The target, a helix-turn-helix domain-containing protein from Streptomyces: MTRGEHAQRVDTIGFSVTRPSARHAQWHWATPQAQPILATRDLPSILRFYRQAHGLNQTALGKLLGYDKTYISALELGKRVLDDVGSRRRVCDCLQLPPHVLGITDR

The starting design, a 93-residue minibinder: MLYEIDQAIRILRRAGDDEETRFYIQFLRNNRNLIERNIDSDDFDIDDQIQTANDGIGFLRNMRSRRISRSIKRRVTRYLRRLIRLLLRRRRQ

Predicted structure:
């Protein structure tokens, strides 16, 4: 067994995630559709794209990130921002984003 | 609304089966499922669905697959714009 066999990934619409398996679609930002979104470095656009690629509404993305729907909506509208490095790092980790996309200097 | 998304998917499925096209079709299916499940619920966010359809037009424009011609992109875009008009009409109600 590889490390991560007990990974607690959130089920998404159109995906079934209970353990790492061959049937689980692997998400990555390297796809041609995702690259222009990353280039914007625009958190609202990035969150919307992630939700769209995984079939999530804001409530479901909130469960993944540890925020309620209202906070996700505020982030996507640009009414709130992730001011602290800790929050930005955690969001990058949850979404598998390159750290520099949200201004984290460790690349 | 579902009809427009279904026609967009049909056009793309006939045009190609490469990875980029499959990704875009899955994006449309995800959006179709969200609309179908939520259109009658408190969780239905019309503005979010309008933005998603607009994003879909942009993703299609940037598609690099040579199997998806400019003509195919125009046809799919037409259906997505019809979806947007339907969403705008529902928002006004």
């Amino acid at each position: 067994m590889t490390r991560g066999e007990h990974a607690q990934r959130v089920d998404t619409i159109g995906f079934s995630v209970t353990r790492p398996s061959a049937r689980h679609a692997q998400w990555h930002w390297a796809t041609p559709q995702a690259q222009p979104i990353l280039a914007t470095r625009d958190l609202p656009s990035i969150l919307r794209f992630y939700r769209q690629a995984h079939g999530l509404n804001q409530t479901a993305l909130g469960k993944l990130l540890g925020y309620d729907k209202t906070y996700i909506s505020a982030l996507e509208l640009g009414k709130r921002v992730l001011d602290d490095v800790g929050s930005r790092r955690r969001v990058c980790d949850c979404l598998q984003l390159p750290p520099h996309v949200l201004g984290i200097t460790d690349r | 609304m579902l009809y427009e998304i279904d026609q967009a998917i049909r056009i793309l499925r006939r045009a190609g089966d490469d990875e980029e096209t499959r990704f875009y079709i899955q994006f449309l299916r995800n959006n179709r499922n969200l609309i179908e499940r939520n259109i009658d619920s408190d969780d239905f966010d019309i503005d979010d669905q309008i933005q998603t359809a607009n994003d879909g037009i942009g993703f299609l424009r940037n598609m690099r697959s040579r199997r998806i011609s400019r003509s195919i992109k125009r046809r799919v875009t037409r259906y997505l714009r019809r979806l947007i008009r339907l969403l705008l009409r529902r928002r006004r109600q």

The site centered on a helical stretch of the target bearing aromatic F49, basic R48 and R51, and Q52 and A53, followed by a loop of G55, L56 and N57. From the binder's second helix, F23 lay against target W27, Q33 and F49, F27 against target Q52, and L34 against target G55 and L56, while N30 hydrogen-bonded to the target backbone at Q52 and A53. Binder loop residue D43 bonded to target N57. From the third helix, D48 paired with target R51, T52 and D55 met target Q52, and F59 rested on target F49.

All structures and binding outcomes here were computed, not measured. Each mutant was made from the best design so far, the incumbent, and compared with it.

F27H+L34T+R37Y+D48H ranked far lower than the starting design. It could not be placed reliably on the target, so its contacts were unknown. The substitutions made two hydrophobic contact residues more polar and removed the acid that had paired with target R51, any of which could have mattered.

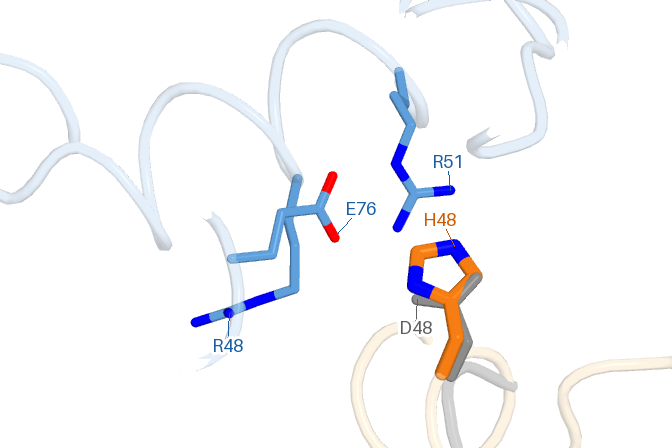
D48H is overlaid on the earlier pose near target R48, R51 and E76, with the old side chain gray, the new one orange and target residues blue. Only one of the repeated predictions is pictured each time, with dashes for its possible hydrogen bonds; a bond that most other predictions lack is treated as absent in the text.

Computed binding went up with G16A+D17S, which became the incumbent. Neither loop position held a steady target contact before or after, although the pose shifted. Replacing a flexible glycine may have changed the loop's preferred shape, but direct contacts did not explain the gain.

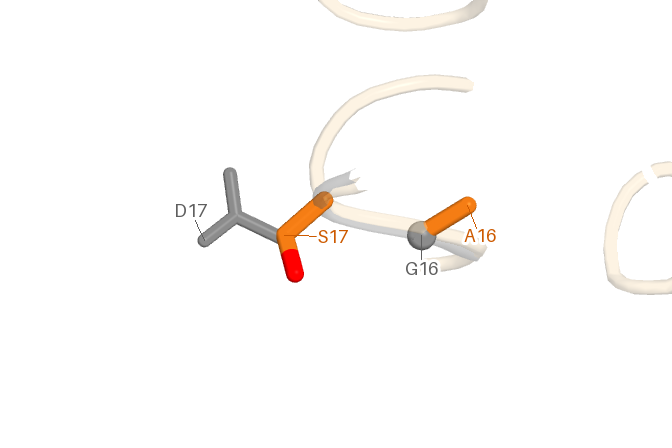
G16A+D17S is shown with the old binder laid onto the new pose and no target residue near enough to draw.

Y24G+D47R was expected to hurt. Binder Y24 had grazed target Q33, and D47 had leaned on target L77; neither replacement kept a contact. In the shifted pose, binder D43 gained a hydrogen bond to target T59, but binder F59 left target F49. Glycine may also have loosened the second helix.

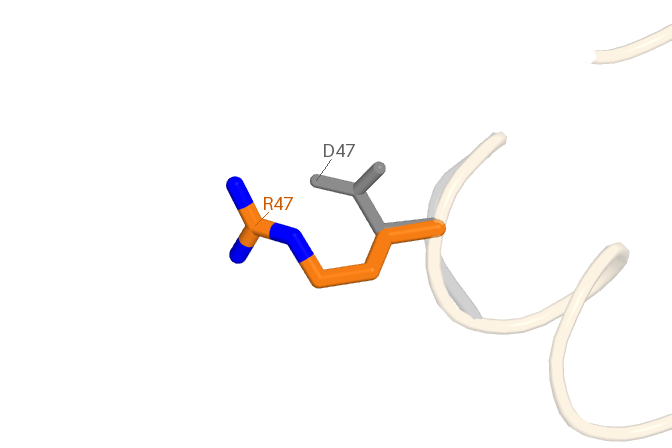
D47R is shown with the old binder superposed on the new pose, beyond drawing distance of any target residue.

E20Q+D55E was predicted to be severely damaging. Binder Q20 only brushed target P32 and Q33, while E55 kept the salt bridge to target R48 and added packing there and a hydrogen bond to target Q52. Further salt bridges appeared elsewhere. The contacts did not account for the loss, a reminder that a busier interface need not rank higher.

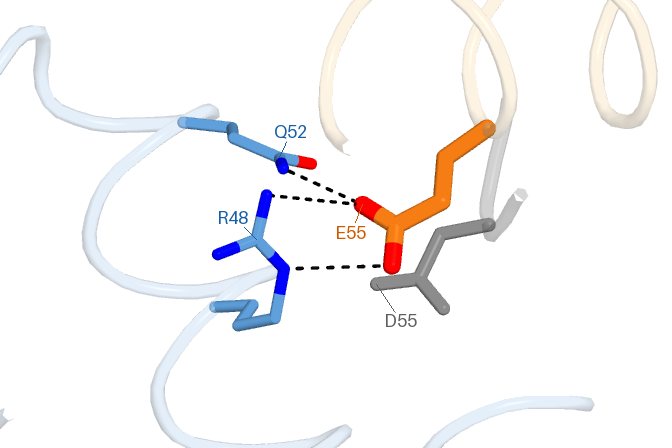
D55E is shown beside target R48 and Q52.

With E19F+T52E, computed binding fell sharply. Binder position 19, previously free of the target, now pressed on target P36 and I37. Position 52 exchanged its packing on target Q52 for a salt bridge to R51 and contact with Q58. These pairings were chemically reasonable, but they belonged to a different pose, apparently a poorer one.

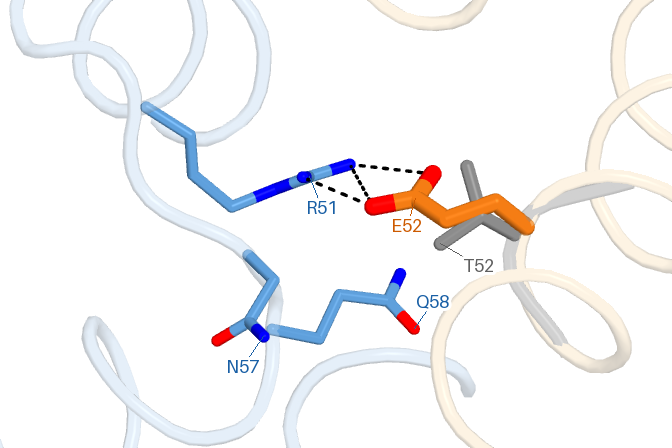
T52E appears with target R51, N57 and Q58, the old binder laid onto the new pose.

E19I+D48A ranked lower. Binder I19 scarcely reached target Q33. D48 had bridged to target R51 while lying against the like-charged target E76, and alanine kept only glancing contacts in that area. Losing the salt bridge probably cost more than relieving the repulsion returned.

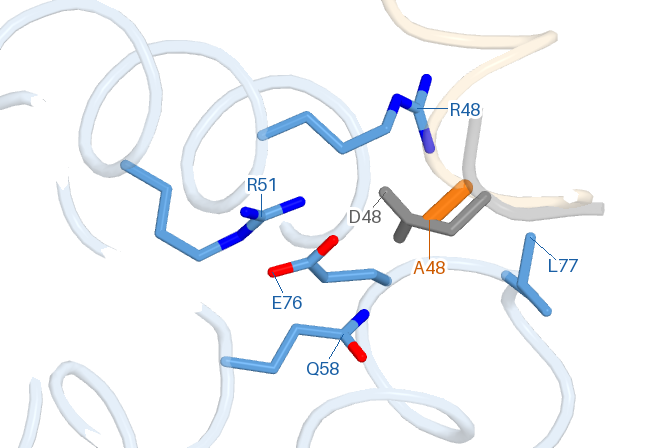
D48A is shown among target R48, R51, Q58, E76 and L77.

F23L+D55E was expected to hurt badly, and no dependable pose emerged. Binder F23 had covered target Q33 and F49, a surface that leucine might fill less well. However, D55E, which lengthened the partner of target R48, had already appeared in one heavy loss, so the missing ring could not be singled out.

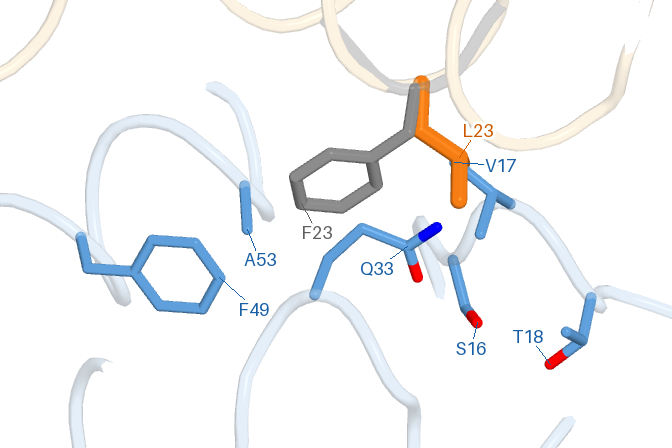
F23L is overlaid on the earlier pose with target S16, V17, T18, Q33, F49 and A53.

Y24F+L34H+G56A+T77R ranked far below the incumbent, with its placement unresolved. Of the original residues, only binder L34 had made substantial contact, against target L56 and N57. A polar imidazole may be a poor replacement where leucine meets leucine.

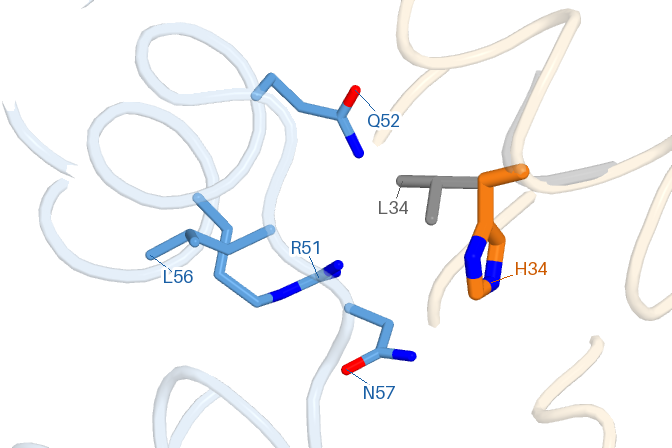
L34H is laid onto the earlier pose beside target R51, Q52, L56 and N57.

Computed binding dropped steeply for F27Y+D45P+T52S+D55N, which also lacked a reliable pose. Binder F27 and T52 had both packed against target Q52, D45 had hydrogen-bonded to target Q58 and S73, and D55 had paired with target R48. Proline lacks a hydrogen-bonding side chain and asparagine lacks a charge, so several supports may have gone together.

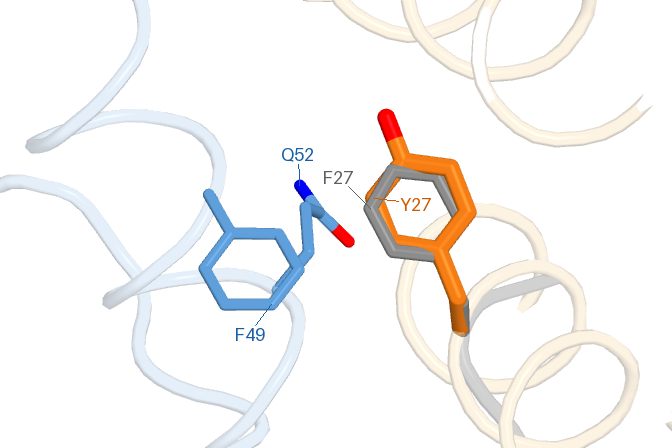
F27Y is superposed on the earlier pose with target F49 and Q52.

F27L+G56N+F59L was predicted to be advantageous and was carried forward. Binder L27 touched target A53 as well as Q52, and N56 supplied a hydrogen bond to target Q52 where glycine had made no contact. L59 kept target F49 but gave up I37. Binder D43 also bonded to target T59, and D45 paired with target K69. The smaller leucines may have let the helices seat better, though their effect could not be separated from that of N56.

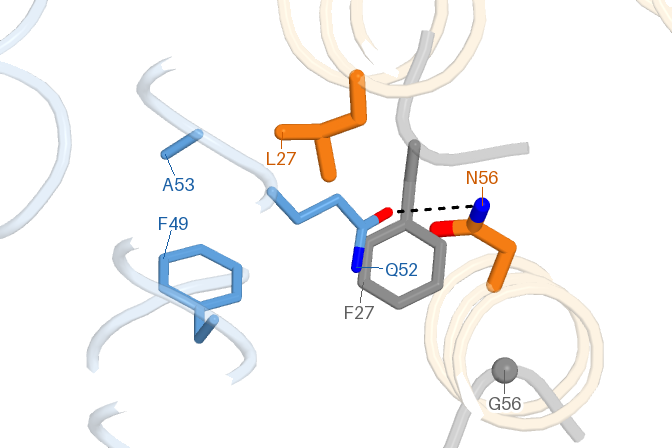
F27L and G56N are shown with target F49, Q52 and A53.

E19A+D48E was predicted to be tolerated, ranking about level with the incumbent, which stayed. Binder A19 merely skimmed target Q33. E48 preserved the bridge to target R51 and reached N57 and the backbone of Q58, while binder N56 lost its bond to target Q52. Set beside the alanine mutant, this suggested that charge mattered more than length at binder position 48.

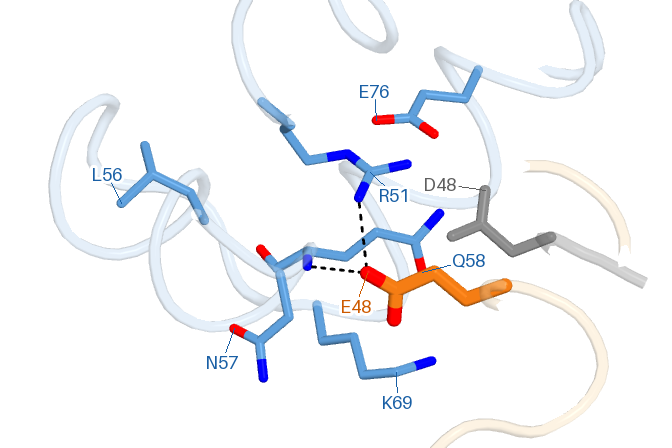
D48E is shown among target R51, L56, N57, Q58, K69 and E76.

F23E+L34F ranked much lower. In a shifted pose, binder E23 hydrogen-bonded to target T31 and the Q33 backbone but no longer touched F49. Binder F34 met target N57 in place of G55 and L56, and D43 lost its bond to target T59. New polar contacts seemed to be poor compensation for nonpolar packing along the second helix.

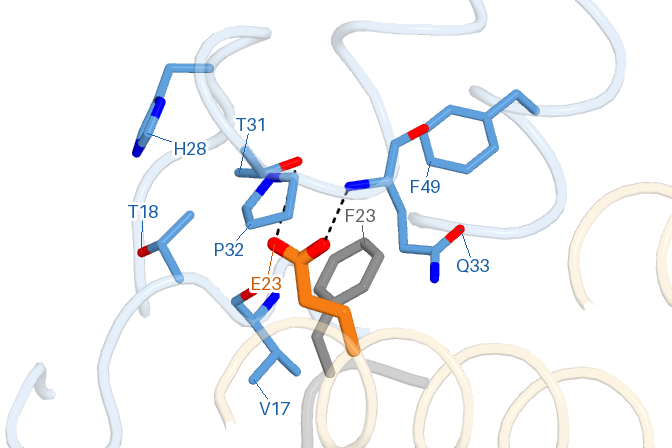
F23E is shown with target V17, T18, H28, T31, P32, Q33 and F49.

N56Q+R64K+R67A+T77I ranked higher and became the incumbent. Binder Q56 only grazed target Q52, giving up the asparagine's hydrogen bond, but binder D55 now bonded to that residue and L34 extended its packing to target N57. The other substituted positions had no steady target contact in either design, so the benefit may have been indirect.

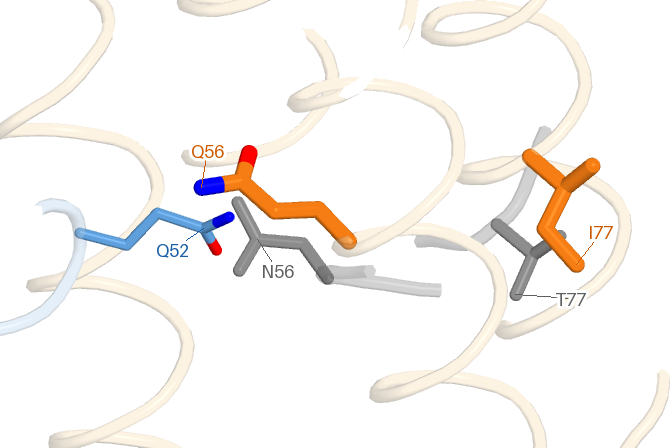
N56Q and T77I are shown with target Q52.

Computed binding went down with L27I+N54L+D55T+Y79R. The pose shifted, yet binder I27 retained target Q52 and A53, and positions 54 and 79 stayed off the interface. The clearest change was at binder position 55, where threonine made only faint contact in place of a salt bridge to target R48 and a hydrogen bond to Q52. Loss of that carboxylate was the likeliest cause.

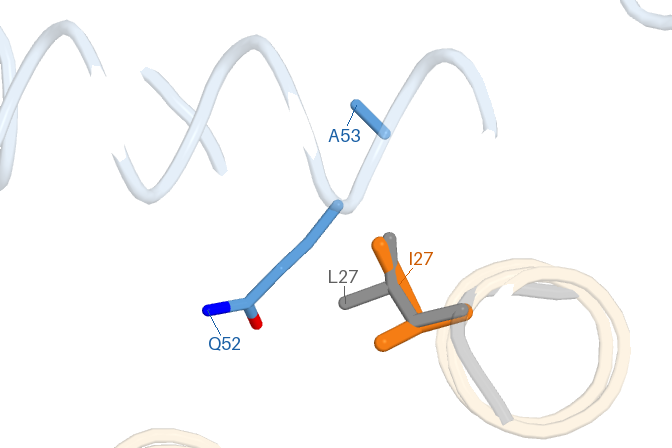
L27I appears with target Q52 and A53, the old binder laid onto the new pose.

L27T+N38S was predicted to be damaging. The shorter, more polar T27 kept target Q52 but lost A53, and S38 gave up a light touch on target N57. Binder L34 also left that asparagine, and D43 lost its bonds to target N57 and T59. Trimming these side chains appeared to loosen neighboring contacts too.

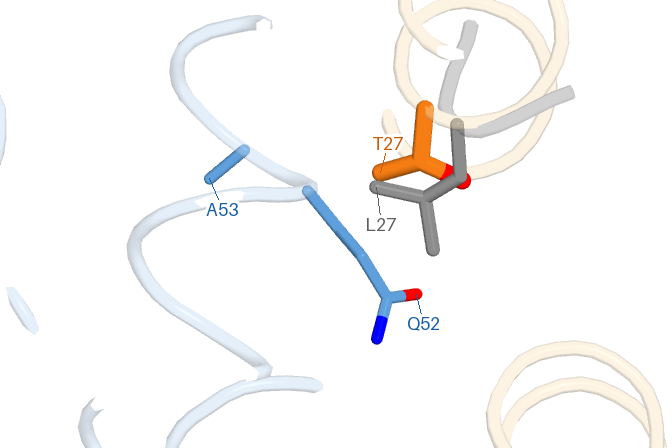
L27T is shown beside target Q52 and A53.

E20D+D45E ranked lower. Binder D20 turned a marginal contact with target Q33 into a hydrogen bond, and E45 bonded to target Q58 and T59. However, E45 only packed against target K69, where aspartate had formed a salt bridge, and binder D43 lost its bond to target N57. The extra methylene may have carried the charge past its best position.

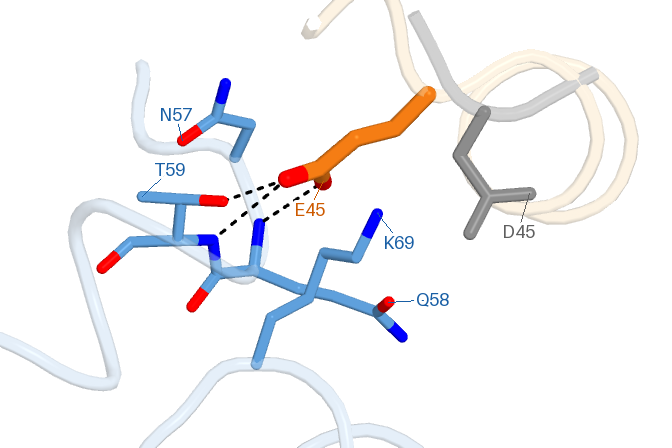
D45E is shown with target N57, Q58, T59 and K69.

E20P+L34F+D45V was expected to hurt greatly, and its pose was uncertain. Valine could not reproduce the salt bridge to target K69, and phenylalanine may have fitted poorly where binder L34 had lain along target G55, L56 and N57. Proline could also have disturbed the second helix.

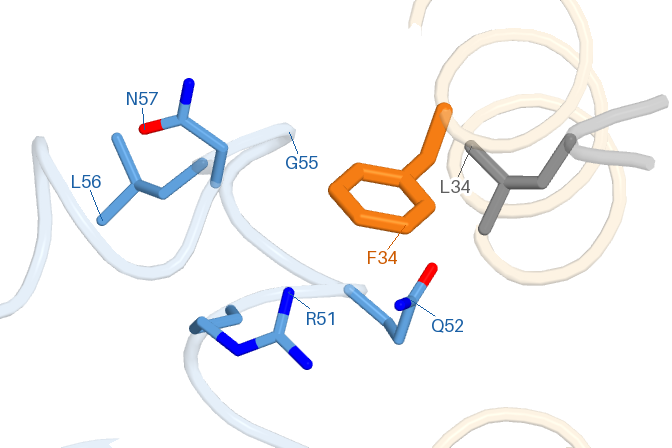
L34F is shown near target R51, Q52, G55, L56 and N57.

For F23Y+D43S+D48L, computed binding went far down, leaving no trustworthy pose. The mutant added a hydroxyl to the ring facing target Q33 and F49, shortened the partner of target N57 and T59, and removed the charge opposite target R51. Each was a plausible liability.

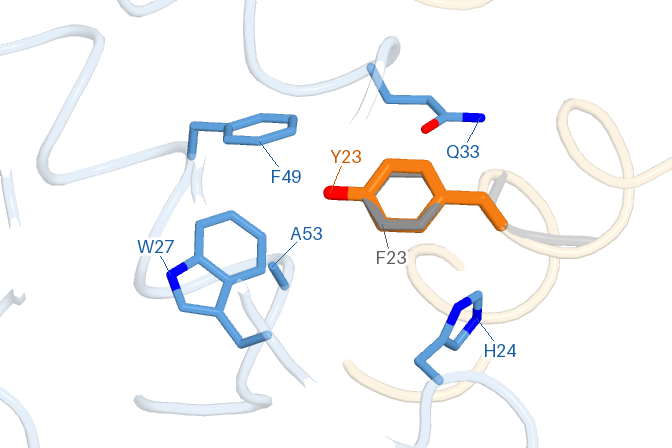
F23Y is overlaid on the earlier pose with target H24, W27, Q33, F49 and A53.

F23A+L34Y+D43T was predicted to be highly damaging and could not be positioned with confidence. Alanine removed the ring that had met target F49, tyrosine added bulk opposite the target's G55 to N57 loop, and threonine replaced the carboxylate bonded to target N57 and T59. Their separate costs remained unknown.

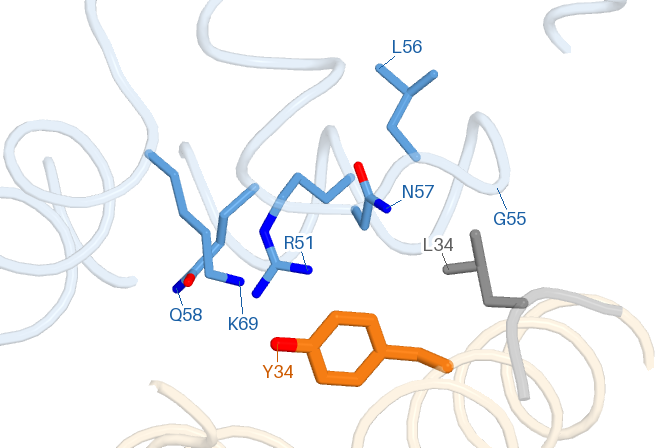
L34Y is shown near target R51, G55, L56, N57, Q58 and K69.

The best design overall ranked far higher than the start, had a confidently predicted interface, and carried G16A+D17S+F27L+G56Q+F59L+R64K+R67A+T77I.

Its sequence: MLYEIDQAIRILRRAASDEETRFYIQLLRNNRNLIERNIDSDDFDIDDQIQTANDQIGLLRNMKSRAISRSIKRRVIRYLRRLIRLLLRRRRQ

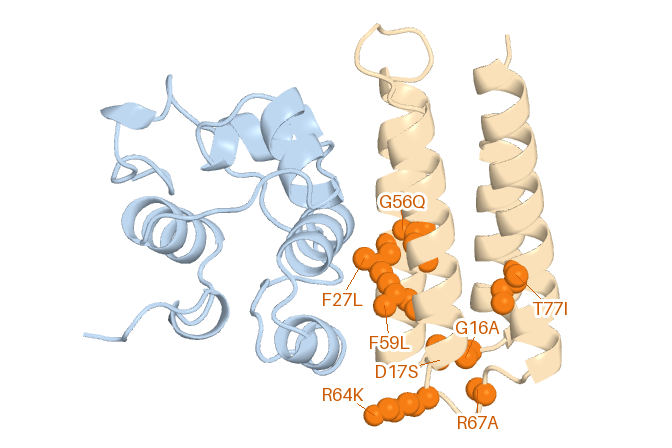
The whole final complex is shown with the target pale blue, the binder pale orange and side chains that differ from the start as orange spheres.

Because every mutant combined substitutions, the preferences of individual positions remained inferences. The predictions favored a binder with a closely fitted nonpolar face: F23 against target Q33 and F49, L27 against target Q52 and A53, L34 along the target's G55 to N57 loop, and L59 on target F49. Binder N30, bonded to the target backbone, and Q51, resting on target R48, were never varied, while T52 on target Q52 was replaced only in losing mutants.

Beside that face, the predictions favored well-placed acids: D43 for target N57 and T59, D45 for target K69, aspartate or glutamate at position 48 for target R51, and D55 for target R48 and Q52. They disfavored mutants that neutralized these acids, lengthened D45 or D55, replaced F23, put a polar residue at binder position 27, or put an aromatic or polar one at position 34. Added hydrogen bonds did not rescue predicted binding when existing packing or charge pairs were lost.